Side-chain replacements in a nanobody against a DUF3168 protein

The target is a DUF3168 domain-containing protein, or possibly one domain of it. Its site consists mostly of beta strands and neighboring loops, mixing nonpolar, polar and charged side chains. The binder is a 116-residue nanobody that reaches the site through CDR2, CDR3 and part of its framework.

Target sequence: MKKTVGQGKQWIFELLNQGNIKSTINGLLYKDRRPAGSTKEDIVINSLPMTNDFLQDGVFNVNCYVPMLSIKENGITQNVPNAPREEAITQAVYPLLENIFRPQFNLTVVNHSTFEEVEEKATYVNFRINLKAYNN

Starting nanobody: EVKLVESGGGLVQPGGSLRLSCAASGSIFRLANMGWYRQTPGKQRDLVADILRDGFALYGDSVKGRFTISRDNTKNTVYLQMNSLKPEDTAVYYCYGQGAFGGDYWGQGTQVTVSS

A model of the two together, with the target as the first chain:
Amino acid sequence: MKKTVGQGKQWIFELLNQGNIKSTINGLLYKDRRPAGSTKEDIVINSLPMTNDFLQDGVFNVNCYVPMLSIKENGITQNVPNAPREEAITQAVYPLLENIFRPQFNLTVVNHSTFEEVEEKATYVNFRINLKAYNN
Amino acid sequence: EVKLVESGGGLVQPGGSLRLSCAASGSIFRLANMGWYRQTPGKQRDLVADILRDGFALYGDSVKGRFTISRDNTKNTVYLQMNSLKPEDTAVYYCYGQGAFGGDYWGQGTQVTVSS
């Protein structure tokens, strides 16, 4: 049976949702993009492009957004990463995605790192995922 | 609007080297990842390499050890250093970028030909 990138996104979505990640974050779980201007702890699932008709080995991203803290020091406002929230969300998400074995697919987390989106006043924790899909 | 413009393609002999460049323009460089795909006539585009902003890179199996992807975030540019080129590397190479808030962006492609 053929598997698609859309199926891969849905499997990752279901793993996070079944892990009750929505009780940990104050935002929502999305495929592909979050609402413009969101100031919430959203999670976005997307993939590297695949031009094949079906999924065998795919690379996916799980991006966990964390608003920066606004602090004032010597009269100057600065936006700084919220490292405790980044760590808390990382610890909640990582076990839901690492070394997942299912009859139809397997997942492996191949990397995770944190990046800044300064203009959006947010950081995001990126989980880079290898997904192997099986035909039965 | 983000635009991706490739350069550096051309004709090279087997065993030679080329360096591809891809400049992002049109808006502030906000791509989460950038990469290179290649396509031969009658085949689908294949991943060559992908790189995150911190330099974490992935490579297609056929190019590991021969190709190196890098990015310069201050110049909004991604590079592909291609060494030990083989006739099988002949393809149109496409720059690719993925937005941090969504969206896929493709360049127009640059031809690489490895031939005697």

Numbering runs sequentially along each chain, without an antibody scheme. All structures and binding effects here are computed rather than measured, and they could be mistaken. Every replacement is in the binder, and each design is built from and compared with the best design so far, initially the starting nanobody.

1. D54 in CDR2 hydrogen-bonds to target S113 and rests against F115. Is it true that D54→L would leave binding unaffected? Prediction: No, binding would drop sharply. No reliable complex emerges. Leucine cannot form that hydrogen bond, which probably matters more than a greasier surface beside F115.

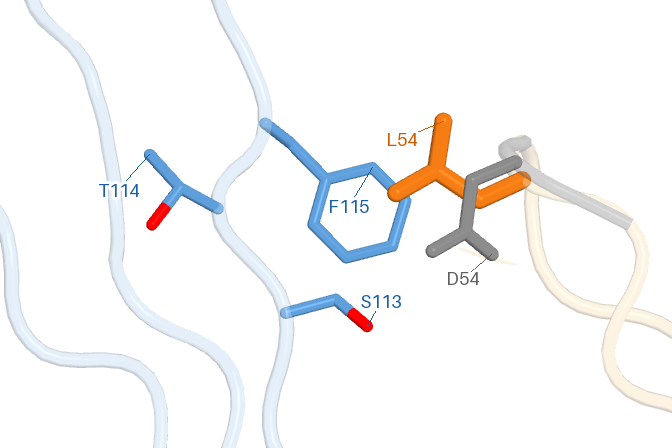
D54→L near target S113, T114 and F115, with the old side chain gray, the new one orange and target residues blue. Each close-up shows one of several predicted models, with close polar atoms joined by dashes; some don't hold up in repeat predictions, and the text doesn't count them.

2. Y96, at the base of CDR3, lies against target P49. Is Y96→V tolerated without loss of affinity? Prediction: No, much affinity is lost. The binder's placement becomes uncertain. Aromatic rings stack well on proline, and valine is probably too short to substitute.

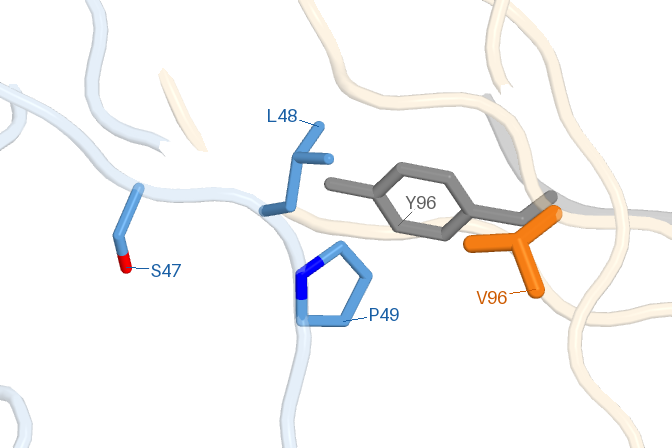
Y96→V beside target S47, L48 and P49.

3. Y96→E alters the same contact with target P49. In which direction does binding change, if at all? Prediction: Steeply downward. Again there is no trustworthy arrangement. Glutamate offers a charge in place of a ring, likely a poor match for nonpolar proline.

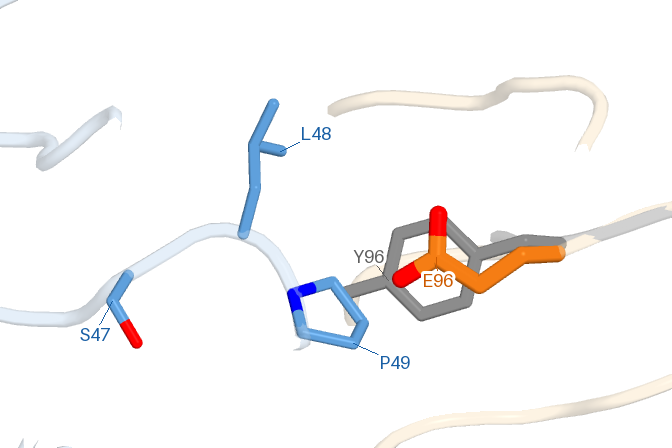
Y96→E, laid onto the earlier design's pose, beside target S47, L48 and P49.

4. D50 in CDR2 touches target L48 and forms a salt bridge with R128. With D50→F, does the binder become less sticky? Prediction: Yes, far less sticky. The model cannot place it with confidence. Phenylalanine removes the charge pairing and may crowd the space.

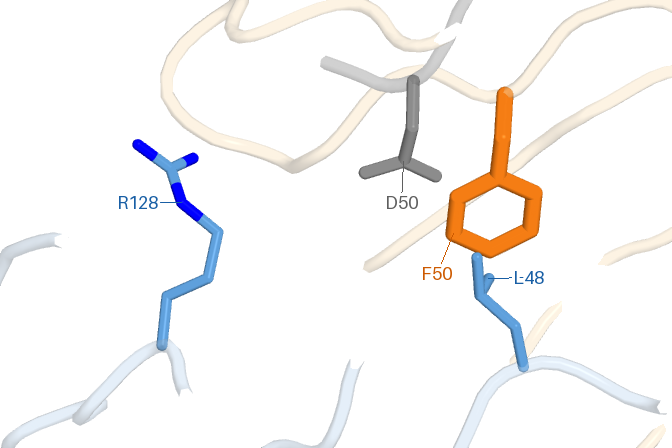
D50→F with target L48 and R128.

5. D54→Y puts a ring where aspartate meets target S113 and F115. Before it goes on an order sheet, does it hurt binding? Prediction: Yes, binding suffers badly. No convincing complex forms. Tyrosine's hydroxyl probably sits too far out to replace the short link to S113.

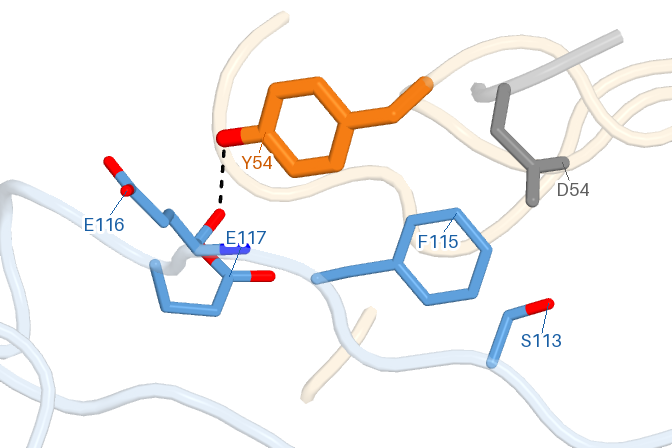
D54→Y near target S113, F115, E116 and E117.

6. F56 in CDR2 lies across target V110, N111 and R128. Would F56→L leave binding unaffected? Prediction: No, binding would fall steeply. The docking is unreliable. Leucine is hydrophobic but not flat, so shape may matter more here than greasiness.

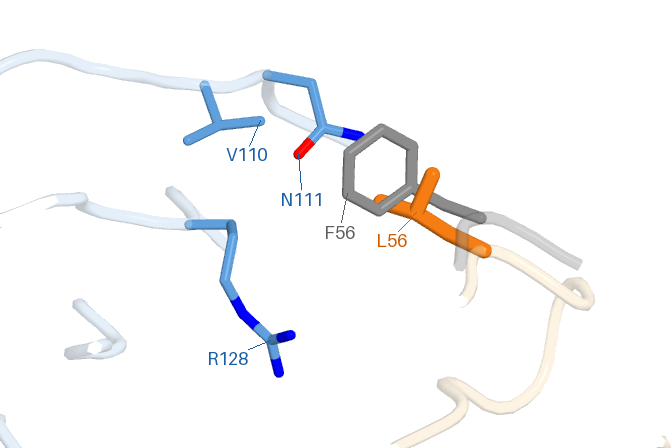
F56→L with target V110, N111 and R128.

7. F56→H sets a smaller, polar ring against that target patch of V110, N111 and R128. Is it tolerated? Prediction: Yes, with affinity about unchanged. H56 keeps only the N111 contact, and binder R45 loses its backbone hydrogen bond to target T51. Given leucine's result, a flat ring seems to be what counts. The design keeps F56.

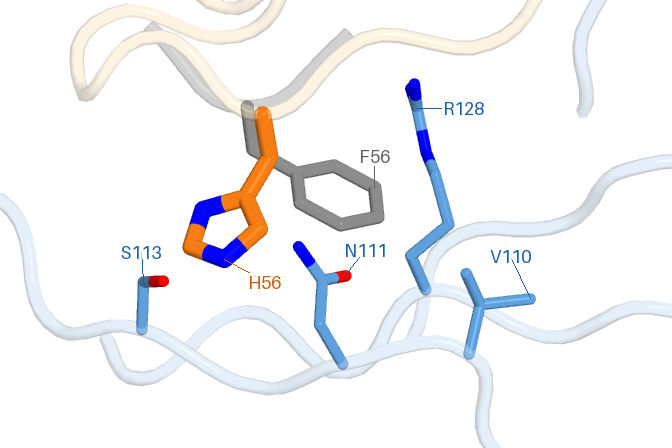
F56→H with target V110, N111, S113 and R128.

8. R53 in CDR2 leans on target F115, hydrogen-bonds to Y124 and the E116 backbone, and forms a salt bridge with E117. Which way, if any, does R53→S move binding? Prediction: Downward, by a wide margin. The complex is left undefined. Serine presumably lacks the reach and charge to serve these partners.

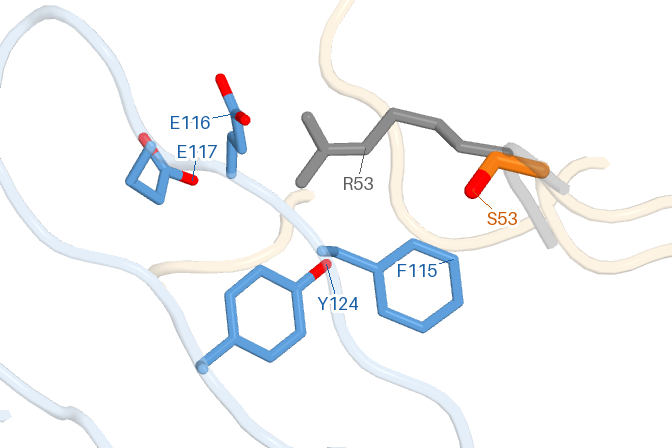
R53→S with target F115, E116, E117 and Y124.

9. A32 in CDR1 only grazes target Y124. Does A32→D make the binder less sticky? Prediction: Yes, much less. No dependable placement is found. So faint a contact explains little, though a larger, charged group may fit poorly in alanine's place.

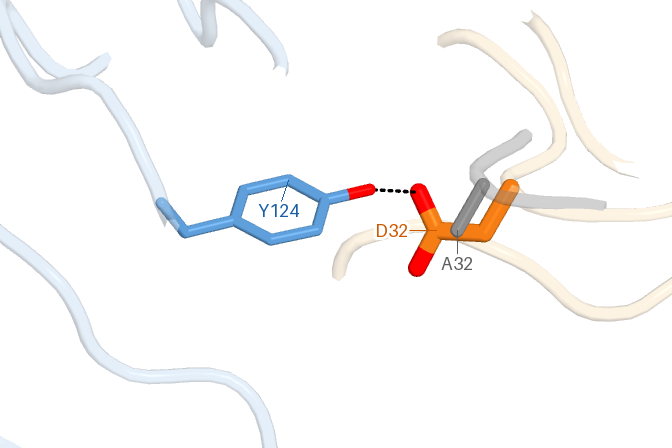
A32→D beside target Y124.

10. F29 in CDR1 makes no lasting contact with the target. Would ordering F29→S mean weaker binding? Prediction: No, it helps. S29 also stays clear, but in CDR3, A100 gains contact with target Y124, and F101 with target R34 and Y65. The effect looks indirect, perhaps through loops settling differently. This becomes the best design so far.

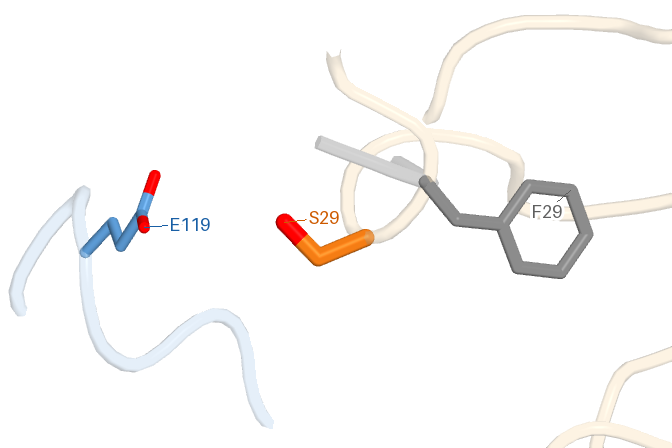
F29→S with target E119.

11. In CDR2, D54 meets target S113 and F115, while L58 rests on target V59 and R128. Is it true that D54→N/L58→T would leave binding unaffected? Prediction: No, binding would rise. N54 preserves aspartate's contacts, T58 hydrogen-bonds to R128, and framework L47 now touches target L48. This comparison alone cannot divide the credit. Both replacements are carried forward.

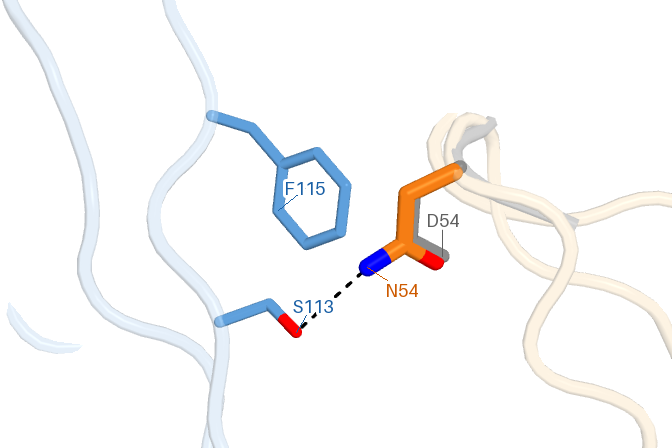
D54→N with target S113 and F115.

12. D50 contacts target L48 and R128, and Q98 in CDR3 hydrogen-bonds to the target's S47 backbone. Is D50→F/Q98→S tolerated? Prediction: No, the loss of affinity is large. The binding geometry is unresolved. D50→F was already damaging alone, so serine's share is unknown.

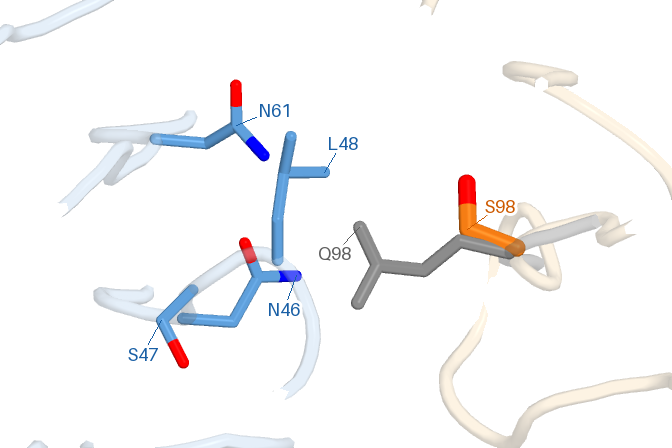
Q98→S, with the variant laid onto the earlier design's pose, near target N46, S47, L48 and N61.

13. N33 in CDR1 brushes target L48 and R128, while F101 in CDR3 sits against target R34, Y65, E117 and E120. What is the direction of any change with N33→I/F101→K? Prediction: Sharply downward. No credible complex results. Losing the ring's broad contact is a plausible cause, but isoleucine could also be responsible.

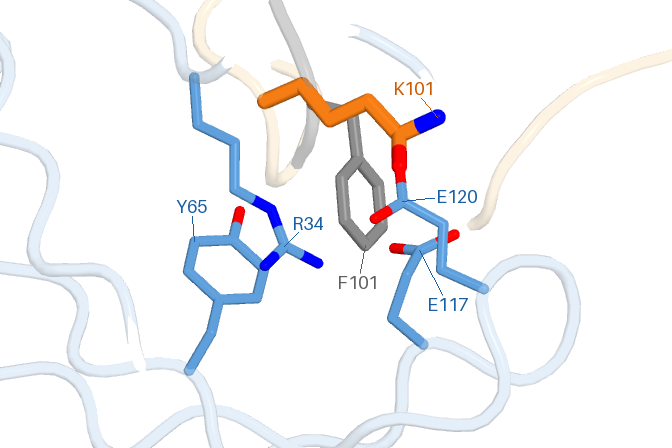
F101→K with target R34, Y65, E117 and E120.

14. D50→E lengthens the acid that touches target L48 and pairs with R128. Does the binder become less sticky? Prediction: Yes, markedly so. It finds no well-defined position. With phenylalanine also unfavorable, this spot appears to need aspartate's short length, and charge alone is not enough.

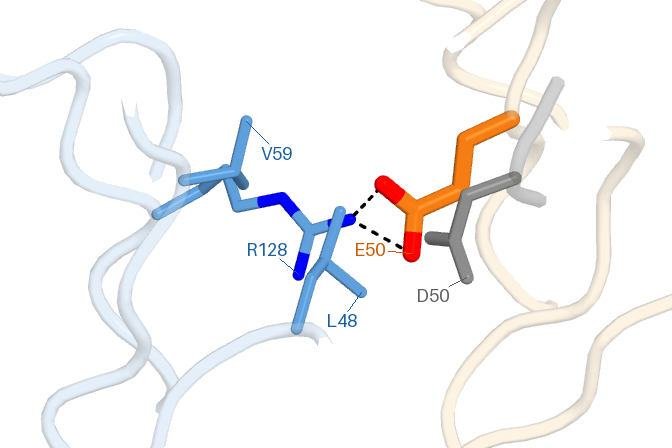
D50→E with target L48, V59 and R128.

15. N54 hydrogen-bonds to target S113 and touches F115, and N54→D restores the original residue while keeping T58. Before it is ordered, does it hurt binding? Prediction: Yes, binding suffers. D54 makes the same contacts, so they do not explain the difference. A neutral amide may be easier to bury, or more comfortable near the target's acidic E116 and E117. Asparagine is thus favored in its own right, and stays.

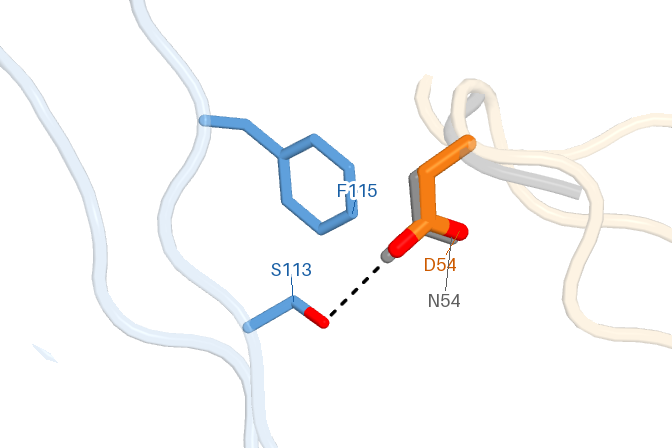
N54→D with target S113 and F115.

16. N54→H again changes the partner of target S113 and F115. Would binding be unaffected? Prediction: No, it would drop greatly. Yet H54 hydrogen-bonds to target N111 and S113 and presses against S113 and F115. Added contacts do not account for this loss. Together with leucine and tyrosine, it suggests that the position needs a compact polar group.

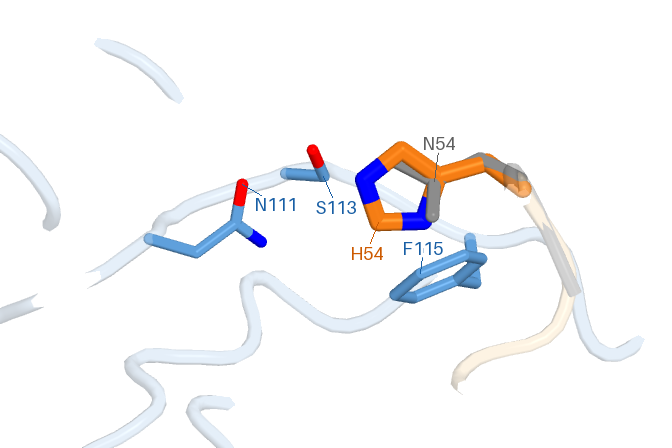
N54→H with target N111, S113 and F115.

17. R53 engages target F115, E116, E117 and Y124, and Y96 covers target P49. Is R53→N/Y96→N tolerated? Prediction: No, affinity falls a long way. N53 retains only the F115 contact, and N96 still touches P49. The missing salt bridge and the missing ring may both contribute.

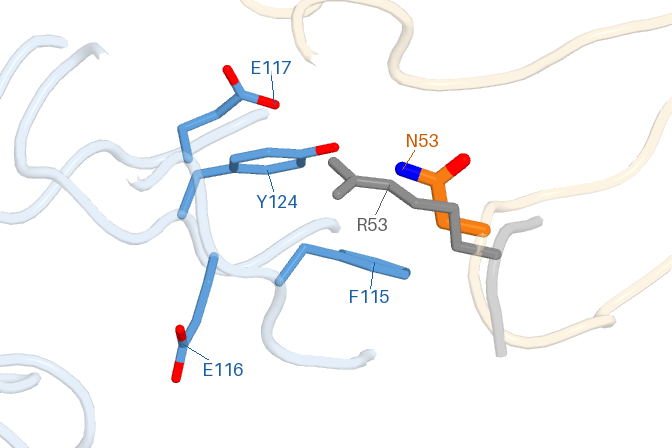
R53→N with target F115, E116, E117 and Y124.

18. G99 in CDR3 has no persistent target contact. For G99→R, which way does binding move, if at all? Prediction: Upward, binding improves. R99 only skims target N46 and E120. Binder A100 now lies against target N63, its backbone hydrogen bond shifting there from Y65, and binder R53 rests on target Y124. Binder A100 and F101 both leave target E117. A repositioned loop, perhaps helped by positive charge near E120, may explain the gain. R99 is kept.

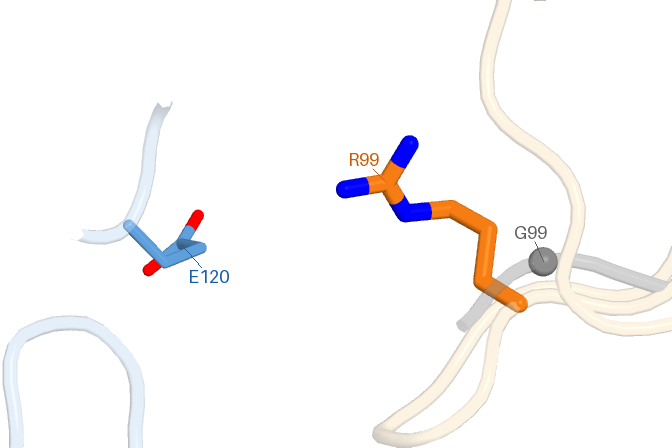
G99→R near target E120.

The best design overall carries F29→S/D54→N/L58→T/G99→R. It is predicted to bind far better than the starting nanobody, with a confidently modelled interface.

Final nanobody: EVKLVESGGGLVQPGGSLRLSCAASGSISRLANMGWYRQTPGKQRDLVADILRNGFATYGDSVKGRFTISRDNTKNTVYLQMNSLKPEDTAVYYCYGQRAFGGDYWGQGTQVTVSS

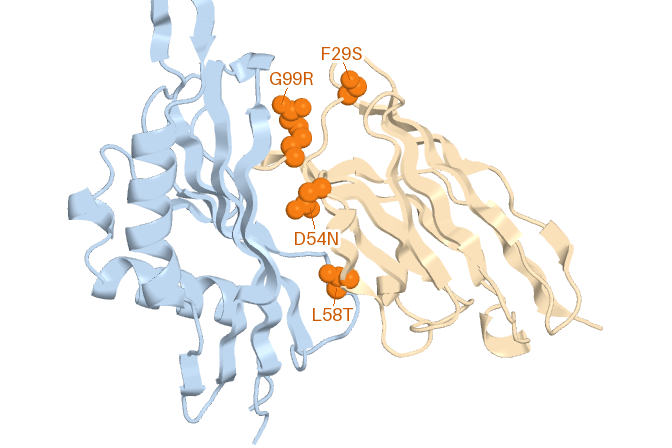
The whole final complex, with the target pale blue, the binder pale orange and side chains that differ from the start as orange spheres.

For this target, the predictions favor a closely fitted CDR2: a short acid at 50 for target R128, a long, positive arginine at 53 for target F115 through E117, a compact neutral amide at 54 for target S113, and a flat ring at 56 by target N111. Threonine at 58 hydrogen-bonds to target R128, though its benefit is not isolated.

They also favor tyrosine at 96, which joins binder Y37 and W106 around target P49. Binder F101 spreads over target R34, V44, N63 through Y65, and Y124, and binder Q98 holds the target's S47 backbone, but neither is tested alone. Serine at 29 and arginine at 99 are predicted to help despite little or no direct contact.

What the predictions disfavor is enlarging 50 or 54, shortening 53, removing the ring at 56 or 96, and placing an acid at 32.